# Minibinder variants against a bacterial monooxygenase

Target, a bacterial monooxygenase: MTRRVRVLVWHADLGAPEELLETYHQVSRKMAGTAGLLGNELLRSTTEPGTYVLISEWESLAAFRAWDVSDGHLVTVPLRRFRDPRRPGRPFDICEVDAAY

Starting binder: SALVAEAKALGYKPRLSRRERRRLKRLLRELRREAARAAAAGQMTAEDIRDLEDLYHIYDWWFPDDEGYEEWRRFLREYYAQ

This is the structural model for those sequences.
């Protein structure tokens, strides 16, 4: 059974939350129809002001890997400037869904 | 390996000096070449590929316009295809 994958990427609004949101919408519209992409969400942290997590969900690790190394990945470049500069360590994680209800 | 650990330590810093950016880029290029040799020799472990995926994302993060980034993408694409 192939497990779904959730990819988490930490972002910061850098004082421009409306710009981050608009950029997210533009990128997400371009991502529509990507093979294996089940959807994505932009989450705003309630405990760390100005911090956001973009979560995407994929049918499988293989589907994410194929996109990650493809030219299609480049549509996400406009979001790169919002990478969270305050977070030490890895600013992303790639998780298999190990269990769900 | 010590080089992988150094690259991750640099790559996950929130900011890099110009000297650190040059060092990180040099490390990433060297590690991709080492990985290509290991793959050709049949010596890649699952842990090795996980490290390479982290290093690819570090390259994507710091040097997305660099020509070496496409070399990383091609390497991983070919490895996933086998």
């Amino acid at each position: 059974m192939t497990r779904r994958v959730r990819v988490l990427v930490w972002h910061a609004d850098l004082g421009a939350p409306e710009e981050l949101l608009e950029t997210y919408h533009q990128v997400s519209r371009k991502m529509a129809g990507t093979a294996g992409l089940l959807g994505n969400e932009l989450l705003r942290s309630t405990t760390e002001p100005g911090t956001y997590v973009l979560i995407s969900e994929w049918e499988s690790l293989a589907a994410f890997r194929a996109w990650d190394v493809s030219d299609g990945h480049l549509v996400t470049v406009p979001l790169r400037r919002f990478r969270d500069p305050r977070r030490p360590g890895r600013p992303f994680d790639i998780c298999e869904v190990d269990a769900a209800y | 390996s010590a080089l992988v650990a150094e690259a991750k330590a640099l790559g996950y810093k929130p900011r890099l000096s110009r000297r650190e950016r040059r060092r990180l880029k040099r490390l990433l290029r060297e590690l991709r070449r080492e990985a290509a040799r290991a793959a050709a020799a049949g010596q890649m472990t699952a842990e090795d590929i996980r490290d390479l995926e982290d290093l690819y994302h570090i390259y994507d993060w710091w040097f997305p316009d660099d020509e070496g980034y496409e070399e990383w993408r091609r390497f991983l694409r070919e490895y996933y295809a086998q």

All structures and binding effects here are computed, and experiments could show something different.

## Around the target's Pro85 and Arg90

D54E leaves computed binding about where it is. Asp54, in binder helix 3, forms a salt bridge with the target's Arg90, and the longer glutamate keeps it. The pairing seems to tolerate either length of acidic side chain. The starting sequence remains the working design, the baseline for each new variant.

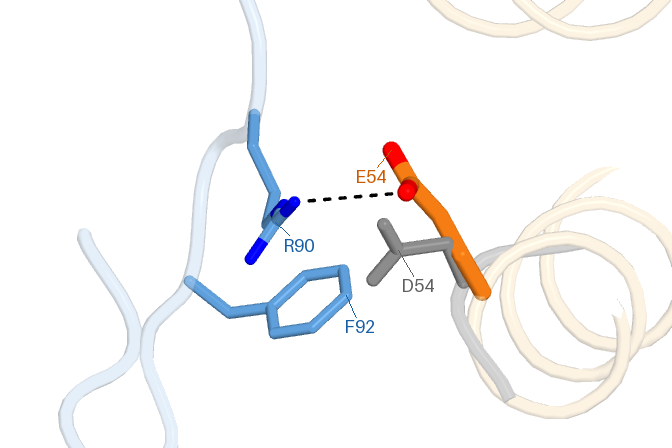
D54E beside target Arg90 and Phe92, with the old side chain in gray, the new one in orange and target residues in blue. Throughout, dashed lines are the polar contacts of just the one model drawn; the text goes by what most predictions agree on, which may be fewer bonds.

The predicted effect of P14S is neutral, and the mutation is not kept. Pro14, in a binder loop, rests against the target's Pro85, while serine only grazes it. This small nonpolar contact apparently contributes little.

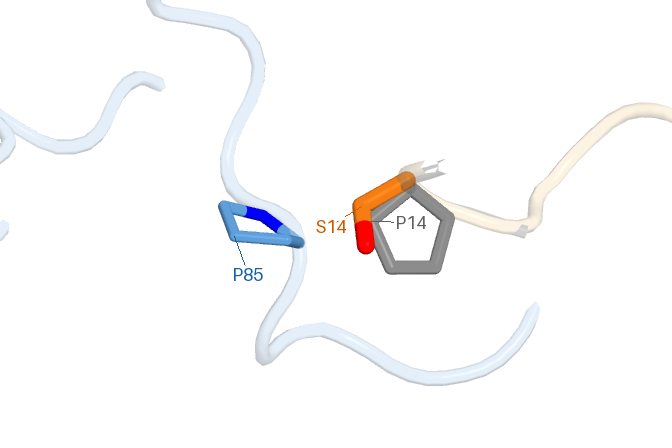
P14S near target Pro85, with the old binder laid onto the new pose.

R15M scores level with the working design and is also set aside. Neither arginine nor methionine at this loop position holds a steady contact with the target. Elsewhere, binder Glu70 no longer sits close to the like charge of target Asp71, but that relief brings no computed gain.

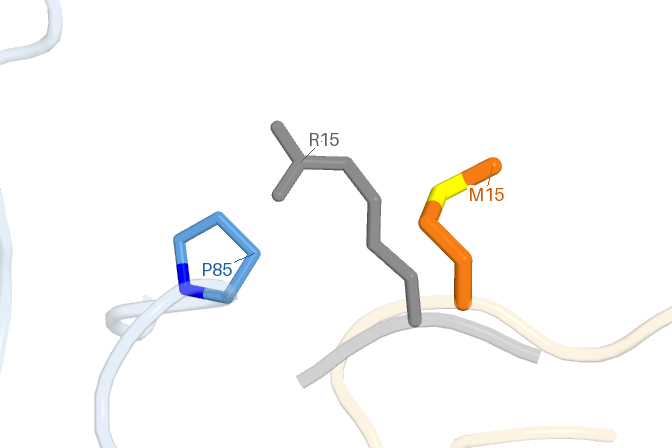
R15M, with target Pro85 nearby.

## Helices 3 and 4 against the target's helical face

With Y80H, computed binding goes down. Tyr80, in binder helix 4, lies against the target's Arg65 and Val69. Histidine is smaller and more polar, so it may cover that surface less well. The variant has no reliable modelled pose to check this against, and tyrosine stays.

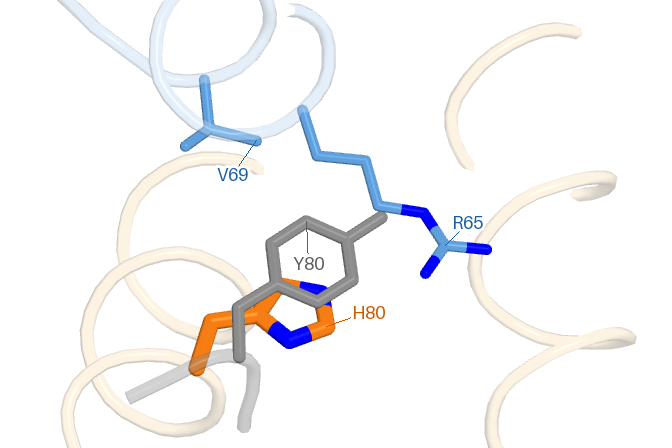
Y80H with target Arg65 and Val69.

D60N + R77Y scores far below the working design. Asp60 in binder helix 3 forms a salt bridge with target Arg80, and Arg77 in helix 4 lies against target Val69 and hydrogen-bonds to its backbone. The variant removes the charge at both binder positions and cannot be placed on the target with confidence. Either mutation, or both, could be responsible.

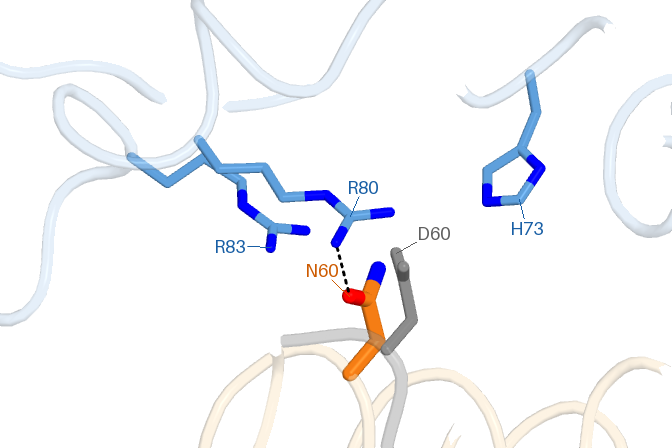
D60N with target His73, Arg80 and Arg83.

H57W makes no appreciable difference to computed binding. His57, in binder helix 3, hydrogen-bonds to target Asp68 and touches Phe92. Tryptophan keeps both interactions and spreads onto the target's Val7, Val9, Phe64 and Ile94, while binder Tyr69 gains a hydrogen bond to target Arg80. The contacts do not explain why so much added nonpolar packing yields nothing, and the mutation is not adopted.

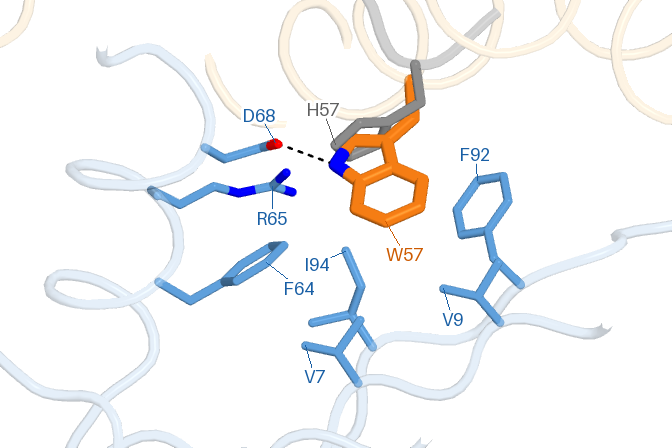
H57W among target Val7, Val9, Phe64, Arg65, Asp68, Phe92 and Ile94.

Y69E + Y80E is expected to hurt. Both tyrosines belong to binder helix 4, where Tyr69 hydrogen-bonds to target His73 and Tyr80 covers target Arg65 and Val69. Glutamates remove the rings and add negative charge to a helix that faces the target's Asp71. Either change might be unfavorable, but the pose is too uncertain to tell, and the pair is dropped.

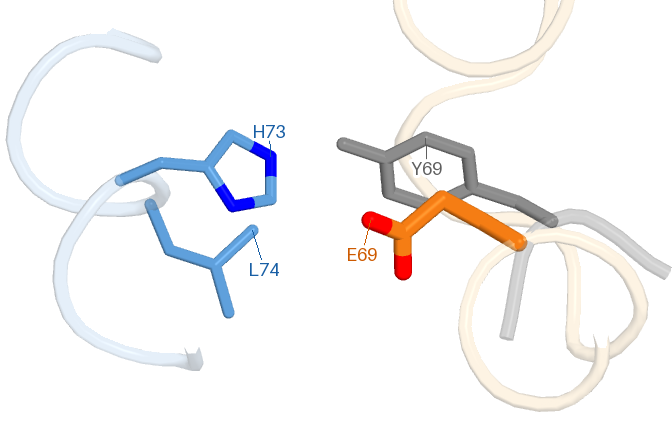
Y69E with target His73 and Leu74.

The predicted effect of D54P + R73F is negative, so neither is kept. Binder Asp54 pairs with target Arg90. Binder Arg73, in helix 4, touches target Val69, hydrogen-bonds to the Ser70 backbone and forms a salt bridge with Asp71. Proline has no charge and tends to disrupt helices, while a phenylalanine side chain cannot make arginine's polar interactions. No dependable pose emerges, and the two effects cannot be separated.

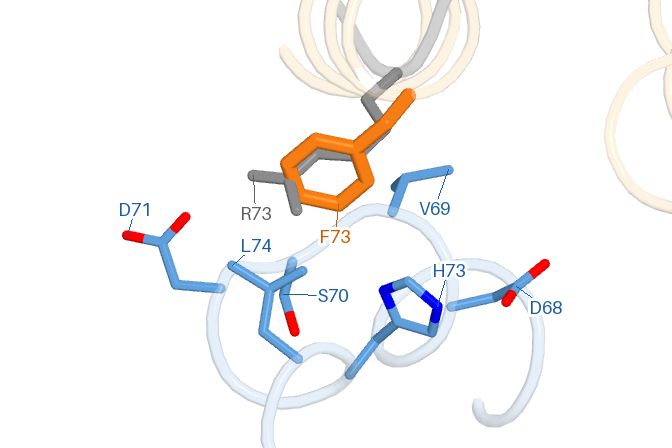
R73F with target Asp68, Val69, Ser70, Asp71, His73 and Leu74.

## The binder's loops and the patch around target Phe92

Computed binding holds steady with P64G. Binder Pro64, in the loop after helix 3, leans on target Arg80, which glycine hardly reaches. Like the contact from Pro14, this one appears dispensable, though nothing is gained by removing it and proline stays.

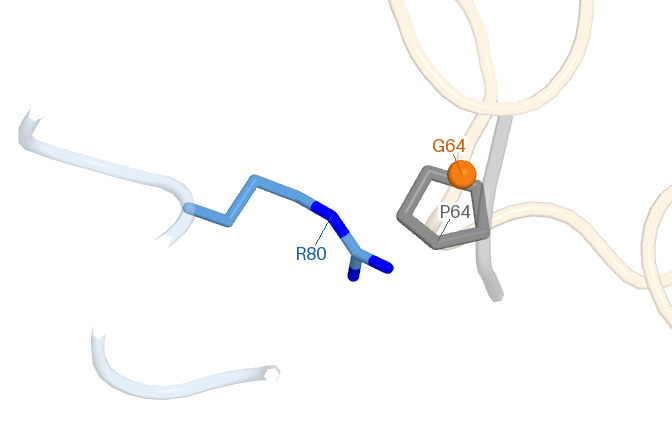
P64G next to target Arg80.

R15K is expected neither to help nor to hurt, and is not carried forward. Lysine preserves the positive charge in this binder loop and, like arginine, makes no lasting contact with the target. Binder His57 picks up some packing against target Asp68. Together with R15M, the result suggests that position 15 has little say in the interface.

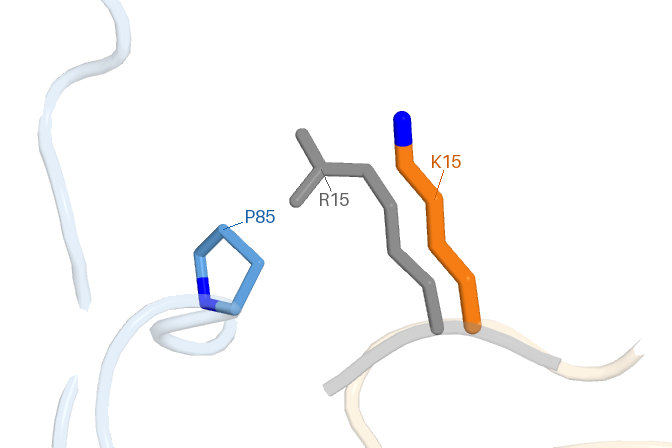
R15K, with target Pro85 nearby.

H57Y scores far above the working design and takes its place. Tyrosine keeps histidine's hydrogen bond to target Asp68 and its contact with Phe92, and also packs against Asp68. The surroundings shift as well: binder Trp61 gains contact with the target's Pro85, Pro88 and Gly89, while binder Tyr12 loses its packing on target Arg90 and binder Tyr56 its packing on target Asp68 and Val69.

A ring tipped with a hydroxyl may have the right reach for Asp68 while letting helix 3 settle against the target's proline-rich loop. Since tryptophan touches more of the target without a computed gain, fit seems to matter more here than bulk.

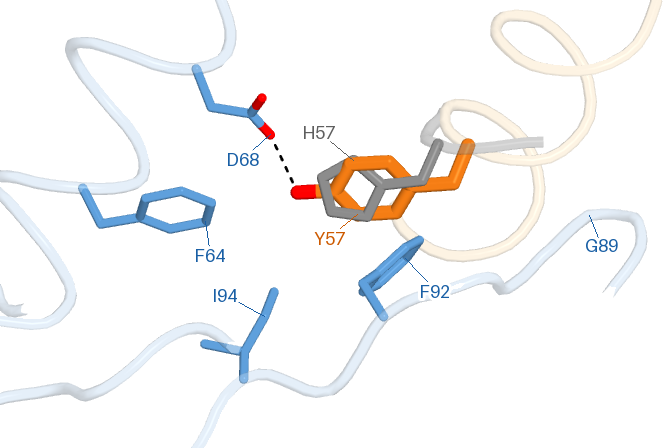
H57Y with target Phe64, Asp68, Gly89, Phe92 and Ile94.

Y12R sends computed binding down from this new baseline. Tyr12, in binder helix 1, rests on target Gly89, whereas arginine brings a positive charge close to target Arg90. Binder Ile58 gains a contact with Gly89, but binder Arg73 loses its salt bridge to target Asp71. Repulsion from Arg90 is a plausible cause, and Tyr12 is retained.

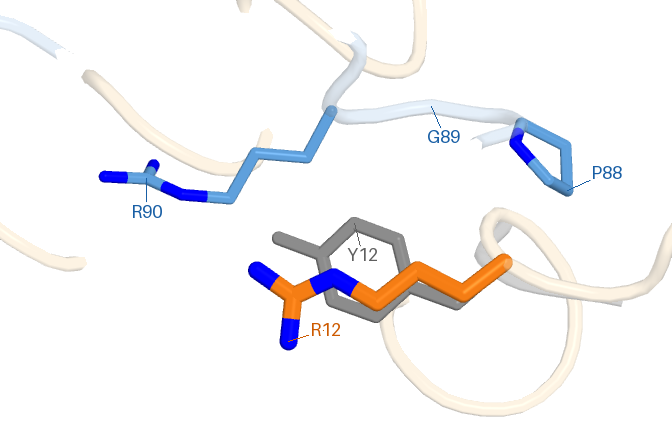
Y12R beside target Pro88, Gly89 and Arg90.

## The target's arginines and the surface around its Val69

E53Q + D60E is expected to help, and both mutations enter the working design. In binder helix 3, Glu53 has a salt bridge with target Arg65, which Gln53 only brushes. Asp60 pairs with target Arg83 in the current model, and the longer Glu60 bridges both Arg80 and Arg83. Binder Arg73 also gains packing against target Val69. The added reach at position 60 is an attractive explanation, but neither mutation is tested alone.

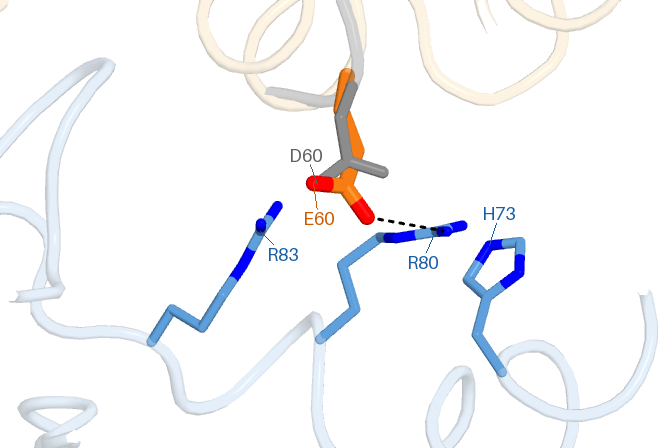
D60E with target His73, Arg80 and Arg83.

Computed binding drops sharply with P14F + R77F, which is discarded. Binder Pro14 now makes only a glancing contact with target Pro88. Binder Arg77 does much more, touching target Val69, hydrogen-bonding to its backbone and forming a salt bridge with Asp71. Phenylalanine cannot supply those polar interactions, which would fit the drop seen with D60N + R77Y. However, the variant's pose is unreliable, and a bulky ring in the loop at position 14 could also contribute.

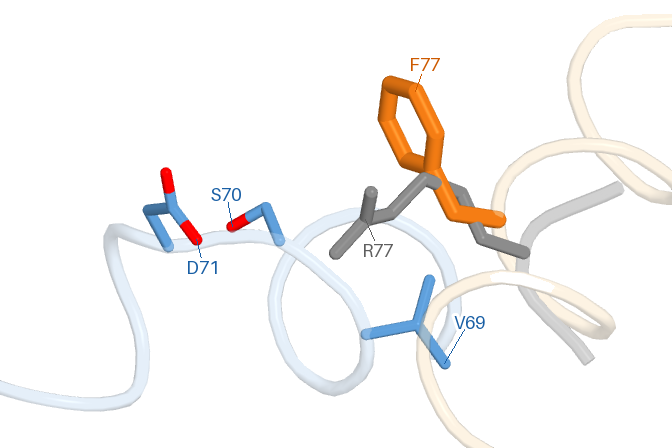
R77F with target Val69, Ser70 and Asp71.

R73S + Y80W has a strongly negative predicted effect. Binder Arg73 hydrogen-bonds to the backbone of target Val69 and Ser70, packs against Val69 and pairs with Asp71; the short serine keeps only the bond to the Val69 backbone. Binder Trp80 still lies against target Arg65 but loses tyrosine's contact with Val69.

New packing of binder Glu60 on target Arg80 and a hydrogen bond from binder Tyr69 to target His73 do not compensate. Both mutations loosen helix 4's hold around Val69, so either may account for the decline, and neither is kept.

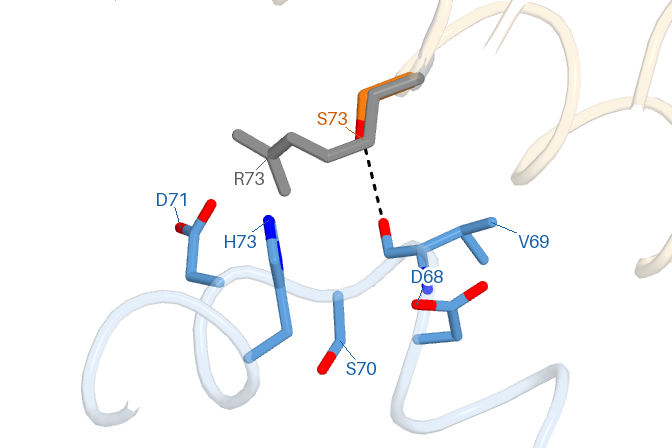
R73S with target Asp68, Val69, Ser70, Asp71 and His73.

Y57H + L76E falls far below the working design in computed binding and is set aside. It removes the binder tyrosine that engages target Asp68 and Phe92, and puts a charge in place of helix 4's Leu76, at the fringe of target Val69. The model finds no convincing pose. Undoing H57Y could well explain much of the loss, though the share due to Glu76 is unknown.

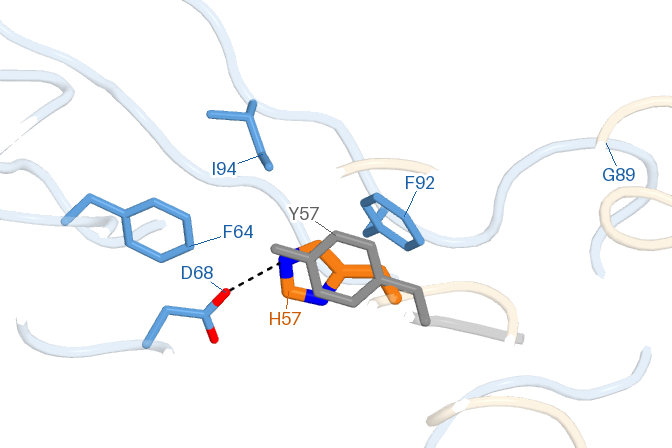
Y57H with target Phe64, Asp68, Gly89, Phe92 and Ile94.

## Helix 4 away from the target, and helix 1

With W72F, computed binding goes up, and the mutation joins the working design. Neither tryptophan nor phenylalanine at this position in binder helix 4 makes steady contact with the target, so the contacts offer no explanation. The smaller ring might alter the binder's internal packing or the set of the helix, but that is conjecture.

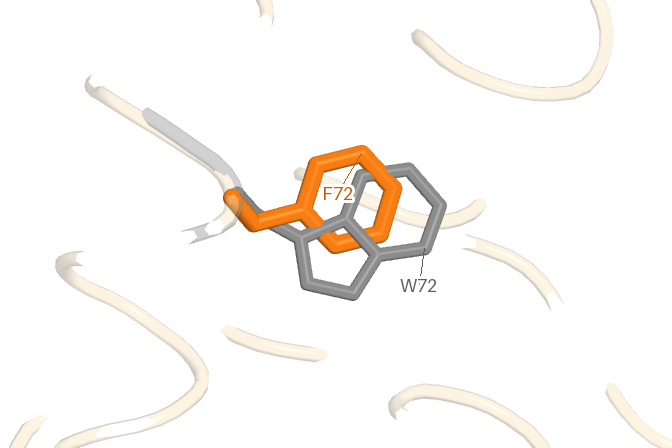
W72F, with no target residue close enough to be drawn.

Y12R, now made on this updated working design, is expected to hurt badly. Binder Tyr12 lies against target Gly89 and Arg90, and arginine again replaces that packing with a like charge near Arg90. Binder Pro64 loses touch with target Arg80, and new packing of binder Tyr57, Ile58 and Glu60 on target Ile94, Gly89 and Arg80, respectively, does not offset the change. The same direction in two backgrounds strengthens the case against arginine here, and tyrosine stays.

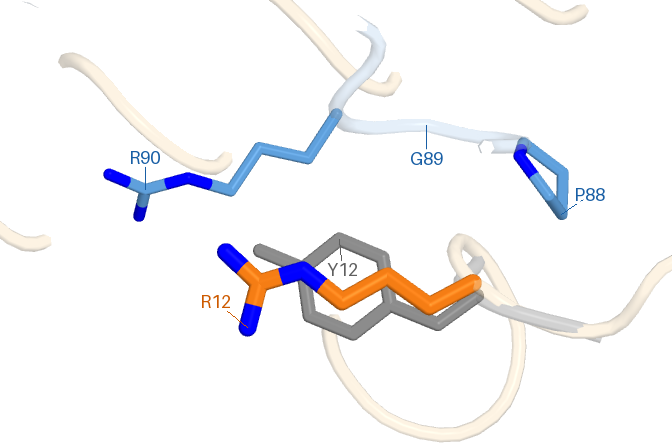
Y12R against target Pro88, Gly89 and Arg90.

## What the target wants from a binder

The best design carries E53Q + H57Y + D60E + W72F. It scores far above the starting binder in predicted binding, and its interface is modelled with confidence.

Final binder: SALVAEAKALGYKPRLSRRERRRLKRLLRELRREAARAAAAGQMTAEDIRDLQDLYYIYEWWFPDDEGYEEFRRFLREYYAQ

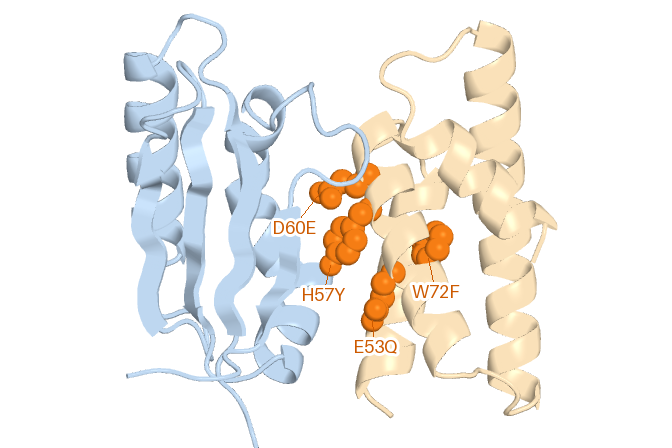
The final complex, with the target in pale blue, the binder in pale orange and the side chains that differ from the start as orange spheres.

On binder helix 3, the predictions favor tyrosine at position 57, where it hydrogen-bonds to target Asp68 and packs against Phe92. Neither histidine nor tryptophan matches it. Nearby, binder Trp61 covers the target's loop from Arg83 to Pro91, although that position is never varied.

Acidic side chains suit the target's arginines, with aspartate or glutamate at binder position 54 for Arg90, and glutamate at 60 for Arg80 and Arg83. Glu60 is favored as a pair with Gln53, which in the final model hydrogen-bonds to and packs against target Arg65.

On helix 4, the predictions favor keeping Arg73 and Arg77, long donors that reach the target's backbone around Val69 and pair with its Asp71, though both are only ever changed alongside other mutations. Binder Tyr80 suits the surface formed by target Arg65 and Val69. Phenylalanine is preferred to tryptophan at binder position 72 for reasons the contacts do not reveal, and the loop positions 14, 15 and 64 tolerate the single substitutions tried.

The predictions argue against a positive charge at binder position 12, where tyrosine fits beside target Gly89 and Arg90. They also discourage replacing Tyr80 or trading the arginines at 73 and 77 for short or aromatic side chains. Extra contact area alone does not reliably raise computed binding to this target.